# Design review: an antibody Fv against a Pseudonocardia endonuclease domain-containing protein

This site posed a mixed chemical problem. A hydrophobic helix ended in a glycine-containing loop with exposed backbone, and arginines and aspartates lay around it. A binder had to cover the nonpolar surface while satisfying the polar groups nearby. All structures and binding outcomes here were computational estimates, and none was measured.

Target, the Pseudonocardia protein: MVSGRVVDALVWADPRAGSPPETRLRLVLVLGGLPRPVPQHPVLDDARRTALWLDLAYPDHRLGIEYDGGGHFATPEAARADAGRHTRLVAAGWRVLRYTALDMHRRPDEIVAEVGQVLDHSRRDAAQRAVEIDSSR

Starting Fv: VH: EVQLVESGGGLVQPGGSLRLSCAASGFTFSNSHWHWVRQAPGKGLEWVAYITGNLKRTDYADSVKGRFTISADTSKNTAYLQMNSLRAEDTAVYYCARLEIIVEEAIYAGFDYWGQGTLVTVSS VL: DIQMTQSPSSLSASVGDRVTITCRASQDIYDDLAWYQQKPGKAPKLLIYSADTLQSGVPSRFSGSGSGTDFTLTISSLQPEDFATYYCQQLYWASGTFGQGTKVEIK

The two are predicted to dock like this:
């Protein structure tokens, strides 16, 4: 879910203003030595002819990384919509990790370790499949 | 003025060990990663290892995994490459390089500073 | 593992020629590609990062293009100091693998 805060994004022009939370999360990952994630990545929902948008993605690993600003707790309707969106992402084969501003502040190294673990497992799985294919030929 | 200076290269027998150093001056590694890249005589560049500026994450090329260890001492602004169980194919000039991170964009900009290289020769 | 394949492995050219070197990644690396120049006995020098962004101090005759898997380095008018070996590097993973190099020689 993309926030309806486009007008608020324009307020970030002040050079002393903090980065948008998604940019801060991207920086946590890059300073931690991980690949640069793709911002604003679409996941196609063919059944609804729409796209589900991820804040940050590693498409080759079908992994989304998102800032959790708490908007999905605002109303029961928001919570239900969020749960439905998550179900559709899982059905499309995606895993999504969510991090709050507090997570970024208190435990940036743990964020890097968690994301890195998922990426490292995905690399090992791909390498093992390649060896198995090569061996079978 | 930004400088990287490698040292510790030399002649070593197969199975031996060497420790390379990379002393940095003119900057700190808070927004950078340390890398080692090697080049065998007459050959291309081969990435060897990195350590993040906060020292929390390392990675290695498959060809050196288990034998080489990268580390750093931020108080001395110096990175190290401990090379054990050396083989003839490890013979190369070893470069230390800085990976610049453009903080405003959160992107890897490239290896903008390199040392002059230090030669490691593994021969009987 | 991301493999980077450069083409050609070597070429001969004259001063003033337009030179084009290509680099292909084994997977989508978006625009996370750098180009380097290396002269004999010297460390590599960064020319271009993010596929098309010229590093400070690099002459404007150098340009980069491409995204995804196919990338190109172009030297618009070759100069005597441009005879060197050129490398591409993926920077999608911090492990930064290099292409095998392209040697540009005097014709």
């Amino acid at each position: 879910m993309v926030s309806g805060r486009v007008v608020d994004a324009l307020v970030w022009a002040d050079p002393r203003a903090g980065s948008p939370p998604e940019t801060r999360l991207r920086l946590v990952l890059v300073l931690g030595g991980l690949p640069r994630p793709v911002p604003q990545h679409p996941v196609l929902d063919d059944a609804r002819r729409t796209a589900l948008w991820l804040d940050l993605a590693y498409p080759d690993h079908r992994l989304g990384i998102e800032y959790d600003g708490g908007g999905h707790f605002a109303t029961p309707e928001a919570a239900r919509a969020d749960a439905g969106r998550h179900t559709r992402l899982v059905a499309a084969g995606w895993r999504v990790l969510r991090y709050t501003a507090l997570d970024m502040h208190r435990r940036p190294d743990e964020i890097v370790a968690e994301v890195g673990q998922v990426l490292d497992h995905s690399r090992r799985d791909a390498a093992q499949r390649a060896v198995e294919i090569d061996s079978s030929r | 003025e930004v400088q990287l200076v490698e040292s510790g290269g030399g002649l070593v027998q197969p199975g031996g060990s060497l420790r390379l150093s990379c002393a940095a001056s003119g900057f700190t590694f808070s927004n950078s990663h340390w890398h080692w890249v090697r080049q065998a005589p007459g050959k291309g560049l081969e990435w060897v290892a990195y350590i993040t500026g906060n020292l929390k994450r390392t990675d290695y090329a498959d060809s050196v995994k288990g034998r080489f260890t990268i580390s750093a001492d931020t108080s001395k602004n110096t990175a190290y490459l401990q090379m054990n169980s050396l083989r003839a194919e490890d013979t190369a000039v070893y470069y230390c390089a800085r990976l610049e991170i453009i903080v405003e964009e959160a992107i890897y900009a490239g290896f903008d500073y390199w040392g002059q290289g230090t030669l490691v020769t593994v021969s009987s | 593992d991301i493999q980077m394949t450069q083409s050609p492995s070597s070429l001969s050219a004259s001063v003033g020629d337009r030179v084009t070197i290509t680099c292909r990644a084994s997977q989508d690396i978006y625009d996370d590609l750098a180009w380097y120049q290396q002269k004999p006995g010297k460390a590599p020098k960064l020319l271009i990062y993010s596929a098309d962004t010229l590093q400070s101090g690099v002459p404007s005759r150098f340009s980069g293009s491409g995204s995804g898997t196919d990338f190109t380095l172009t030297i618009s008018s070759l100069q005597p100091e441009d005879f060197a070996t050129y490398y591409c590097q993926q920077l999608y993973w911090a492990s930064g693998t290099f292409g095998q190099g392209t040697k540009v020689e005097i014709k």

Numbering is sequential along each chain. Binder residues carry HC (heavy chain) or LC (light chain), and all others belong to the target. Each mutant was built from, and compared with, the best design up to that point, called the working design.

1. Consider HC A106→V with LC S95→D. The CDR-H3 alanine rested on R26 and L27, while the CDR-L3 serine had no stable contact. Predicted affinity rose, and this became the working design. The valine also reached V30 and the aspartate paired with R123, although LC Y92 lost its backbone hydrogen bond to R36. Fuller packing on the helix and the new charge pair could each have helped.

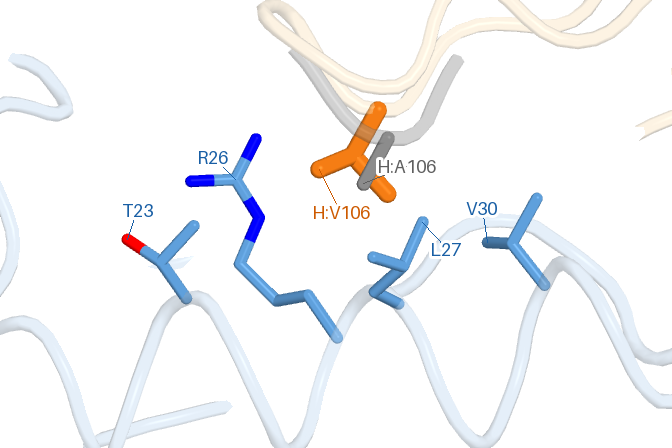
HC A106→V beside target T23, R26, L27 and V30, with the old side chain gray, the new one orange and the target's residues blue. Throughout, dashed lines are the polar contacts of just the one model drawn; the description keeps to bonds found in a majority of the models.

2. The next mutant combined HC Y108→L, LC Y30→H and LC Y92→I. HC Y108 lay against V30 and R36 and hydrogen-bonded to the backbone of V30 and L34; LC Y30 covered V38, and LC Y92 covered P35. The mutant was expected to bind less avidly. The histidine held V38, but the leucine and isoleucine only grazed the target, suggesting that these branched side chains fitted poorly.

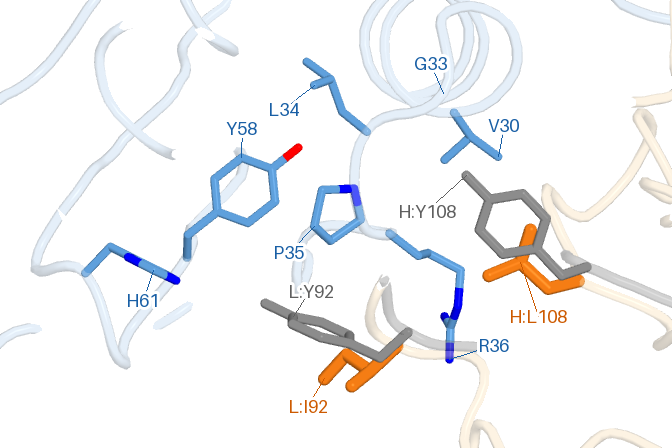
HC Y108→L and LC Y92→I near target V30, L34, P35 and R36.

3. HC T52→Q and LC Y30→G replaced a CDR-H2 threonine that skimmed L31, G32 and G33, and the tyrosine on V38. Adding them made predicted binding far weaker. No reliable pose emerged, so the cause was uncertain. Glutamine may have crowded the loop, and glycine left no side chain to cover V38.

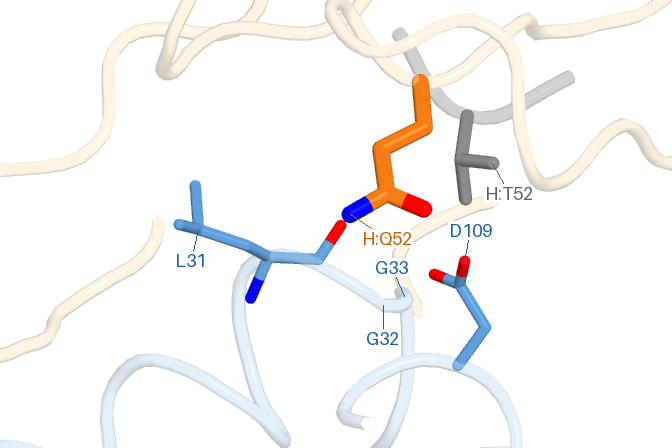
HC T52→Q with target L31, G32, G33 and D109.

4. HC H33→N, HC T52→V and HC I107→Y came together. The CDR-H1 histidine hydrogen-bonded to the V30 backbone and leaned on L31 and G33, the threonine brushed the same turn, and the isoleucine brushed R36. Engineered into the working design, they greatly loosened modelled binding. The complex could not be placed with confidence, leaving no contacts to explain why.

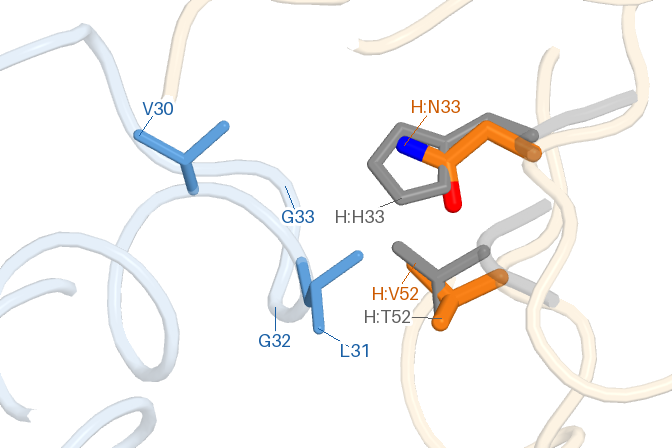
HC H33→N and HC T52→V, overlaid on the earlier design's pose, near target V30, L31, G32 and G33.

5. Consider HC Y50→Q with HC T52→W, where both old residues lightly touched the turn around G33. Predicted affinity fell sharply. The tryptophan lay on L31 and G32, while the glutamine made no lasting contact. HC H33 left G33 and switched its backbone hydrogen bond from V30 to L31, so the bulky ring may have disturbed its seating.

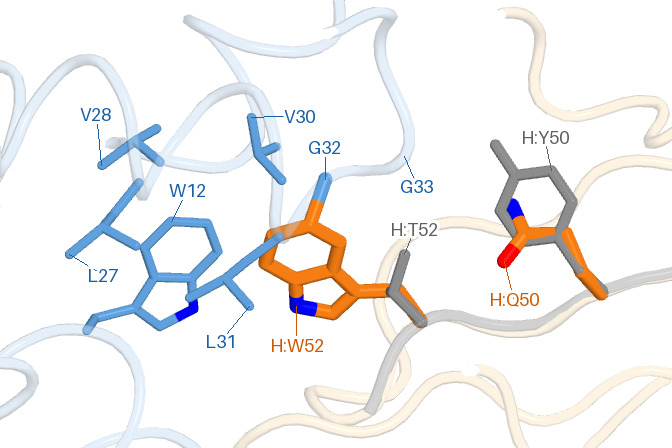
HC T52→W and HC Y50→Q, with the old binder overlaid on the new pose, near target L27, V30, L31, G32 and G33.

6. HC T52→N, LC Y30→H and LC D95→A changed the threonine at the turn, the tyrosine on V38 and the partner of R123. This mutant was expected to bind less avidly. The asparagine hydrogen-bonded to the L31 backbone, but HC H33 again switched from V30 to L31 and lost its packing. The new histidine merely brushed D60, and the R123 salt bridge disappeared. These losses probably outweighed the new bonds.

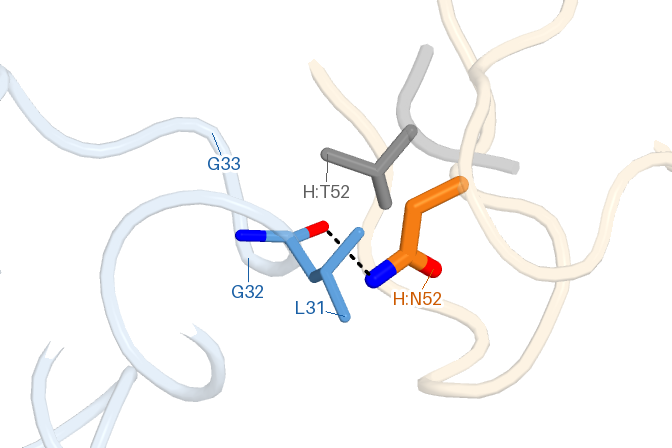
HC T52→N beside target L31, G32 and G33.

7. HC H33→W replaced the histidine bonded to V30, and LC W93→D replaced a tryptophan spread across P35, H61, L119 and R123. Adding them made computed binding much weaker, with no trustworthy pose. Crowding at the helix end or stripping cover from a largely nonpolar patch could have been responsible.

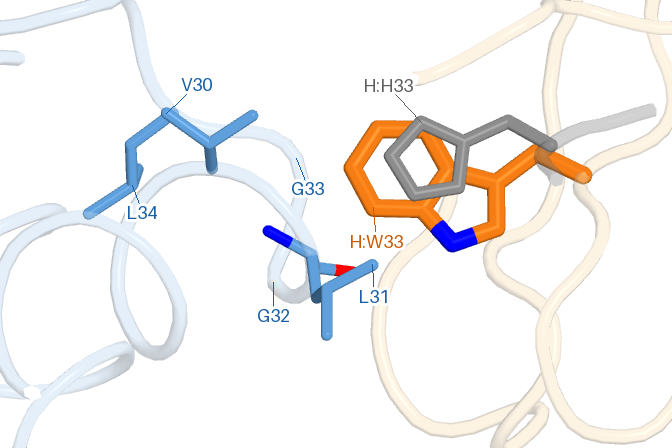
HC H33→W, overlaid on the earlier design's pose, near target V30, L31, G32, G33 and L34.

8. HC Y108→M came with LC D28→E and LC Q55→E. The tyrosine contacted V30, L34 and R36, the aspartate grazed D60, and the glutamine had no regular partner. Engineered into the working design, these replacements tightened predicted binding and were carried forward. Methionine kept the V30 packing without the tyrosine's hydrogen bonds, which therefore appeared dispensable. Its flexible chain may have fitted better than leucine had. The glutamates made no new contacts, so the gain remained poorly explained.

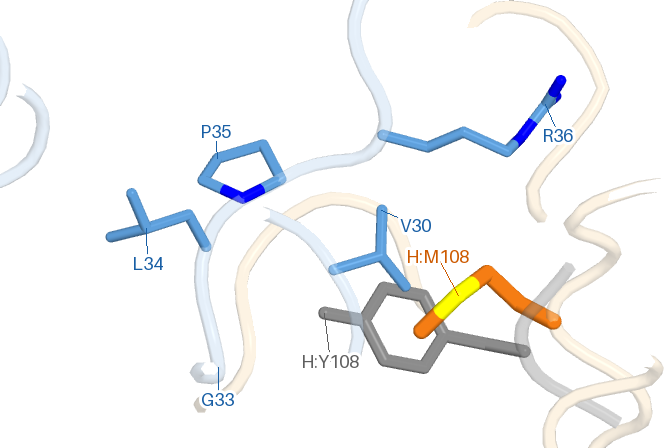
HC Y108→M with target V30, G33, L34, P35 and R36.

9. Consider LC Y30→E, LC D32→Y and LC Y92→V. The tyrosines covered V38 and P35, and the aspartate formed a salt bridge with R36. Predicted affinity dropped steeply. The new tyrosine lay against R36 and hydrogen-bonded to it, but offered no countercharge, while glutamate and valine made only glancing contact. Both charge pairing and loop coverage probably suffered.

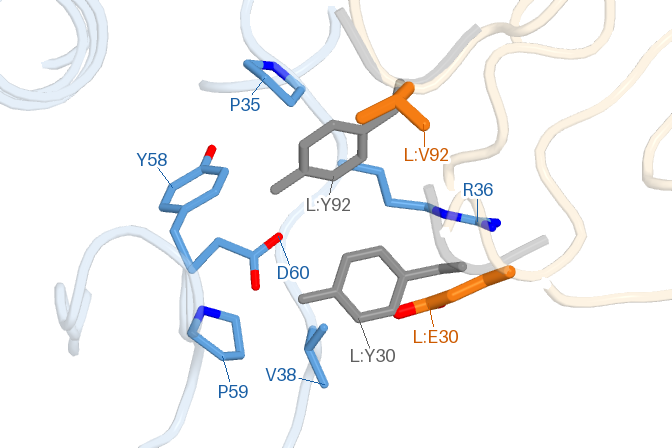
LC Y30→E and LC Y92→V near target P35, R36, V38 and D60.

10. HC V103→I and LC Y30→V altered the residues resting on L27 and V38, respectively. The mutant was expected to bind far less avidly. Isoleucine additionally reached L31, but valine scarcely met V38. LC E28 moved close to the like-charged D60, HC T52 left G32, and HC N54 lost a hydrogen bond to D109. Repulsion and lost contacts plausibly outweighed the extra packing.

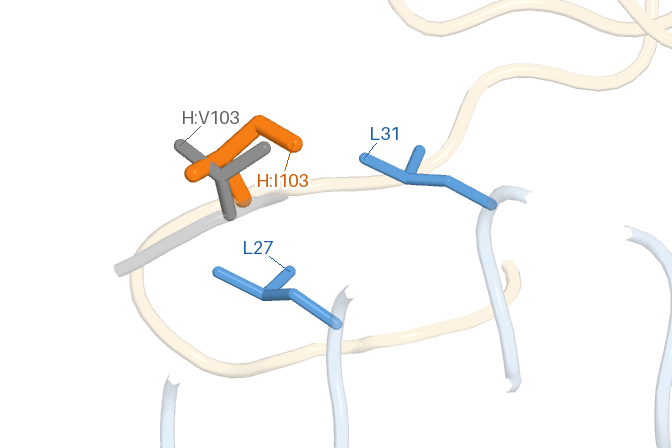
HC V103→I beside target L27 and L31.

11. HC N31→Y, HC W34→Y and HC T52→S replaced an asparagine grazing L31, a tryptophan with no consistent target contact, and the threonine on G32. Adding them made modelled binding far weaker. The pose shifted, serine only skimmed the turn, and HC K56 lost its salt bridge with D109. Neither tyrosine gained a contact, and replacing the tryptophan may have altered the support beneath CDR-H1.

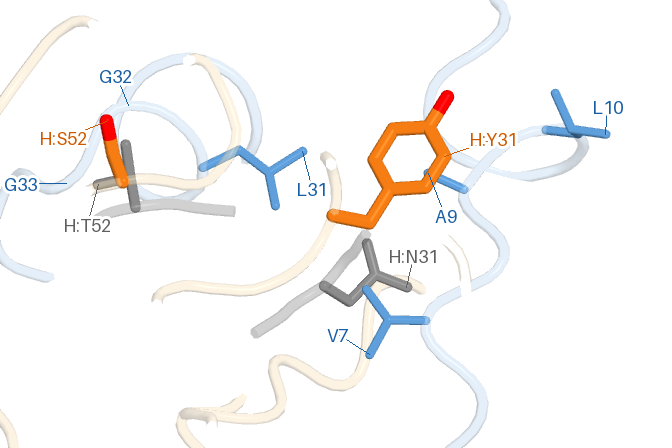
HC T52→S and HC N31→Y near target A9, L10, L31, G32 and G33.

12. LC Y30→G and LC Y92→K removed the rings lying on V38 and P35. Engineered into the working design, they loosened predicted binding severely. Glycine lost touch with the target, and lysine formed a salt bridge with D60. That probably exposed charge pair seemed a poor substitute for aromatic packing.

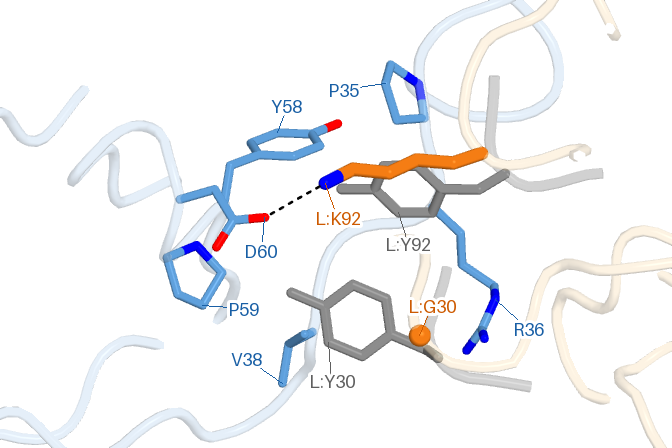
LC Y92→K and LC Y30→G with target P35, R36, V38 and D60.

13. Consider HC N54→Y, LC Y30→M and LC Y92→Q. The asparagine hydrogen-bonded to D109, and the tyrosines covered V38 and P35. Predicted affinity fell. The new tyrosine settled on V28 and L31, but the pose moved and HC K56 parted from D109. Methionine and glutamine only brushed the loop, again suggesting that it suited broad rings.

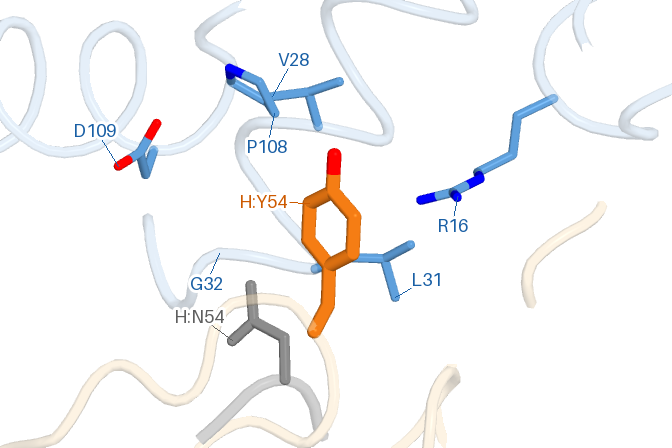
HC N54→Y near target V28, L31, G32 and D109.

14. HC K56→Y and HC T58→K replaced a CDR-H2 lysine that lay against D109 in a salt bridge, and a threonine with no persistent contact. The mutant was expected to bind more avidly and became the working design. Tyrosine spread over G32, P108, D109 and V112, while the new lysine found no partner. HC N54 traded its D109 hydrogen bond for one to the L31 backbone, and HC R57 reached V112. Broader packing probably repaid the lost salt bridge, although neither replacement was tested alone.

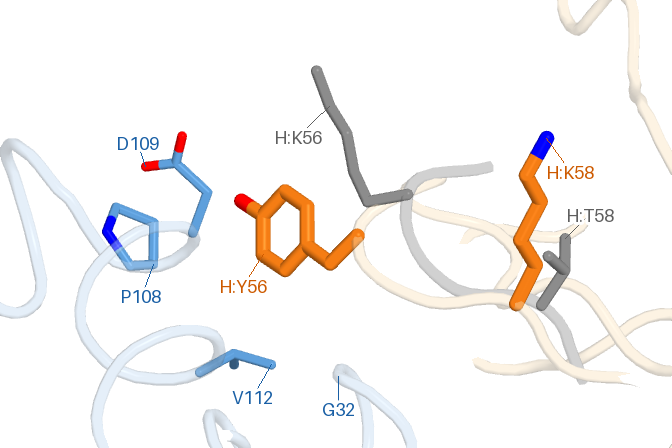
HC K56→Y and HC T58→K with target G32, P108, D109 and V112.

## What the predictions favored

The best design carried HC K56→Y, HC T58→K, HC A106→V, HC Y108→M, LC D28→E, LC Q55→E and LC S95→D. Its interface was modelled with confidence, and it was predicted to bind far better than the start.

Final Fv: VH: EVQLVESGGGLVQPGGSLRLSCAASGFTFSNSHWHWVRQAPGKGLEWVAYITGNLYRKDYADSVKGRFTISADTSKNTAYLQMNSLRAEDTAVYYCARLEIIVEEVIMAGFDYWGQGTLVTVSS VL: DIQMTQSPSSLSASVGDRVTITCRASQEIYDDLAWYQQKPGKAPKLLIYSADTLESGVPSRFSGSGSGTDFTLTISSLQPEDFATYYCQQLYWADGTFGQGTKVEIK

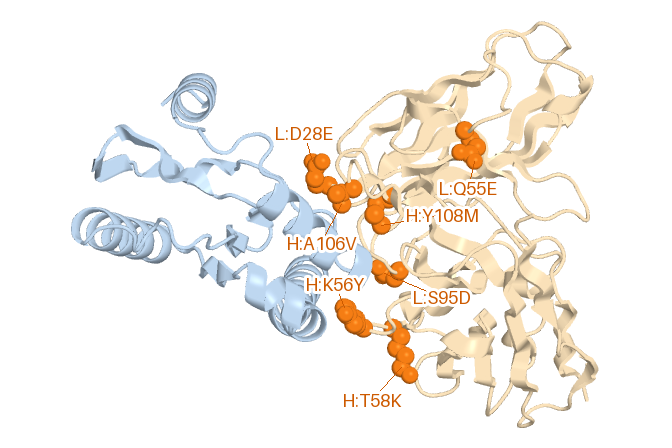
The whole final complex, with the target pale blue, the binder pale orange and side chains differing from the start as orange spheres.

Because replacements always came in groups, preferences at single positions were inferences. The predictions favored nonpolar side chains on L27, V30 and L31, supplied by HC I101, HC V103, HC V106 and HC M108. At the helix end they favored HC H33 and HC N54 bonding to backbone, with compact HC T52 against G32. Aromatic rings suited the surrounding patches: HC Y56 on P108 and V112, LC Y30 on V38, LC Y92 on P35, and LC W93 between P35 and L119. Opposite charges completed the interface, with LC D31 and LC D32 on R36, LC D95 on R123, and HC R57 on D120.

The predictions argued against giving up those light-chain rings, removing the acidic partners of the arginines, or pressing an acid against D60. Every mutant that replaced HC H33 or HC T52 also had weaker predicted binding. A new hydrogen bond or salt bridge was not enough when established packing was lost with it.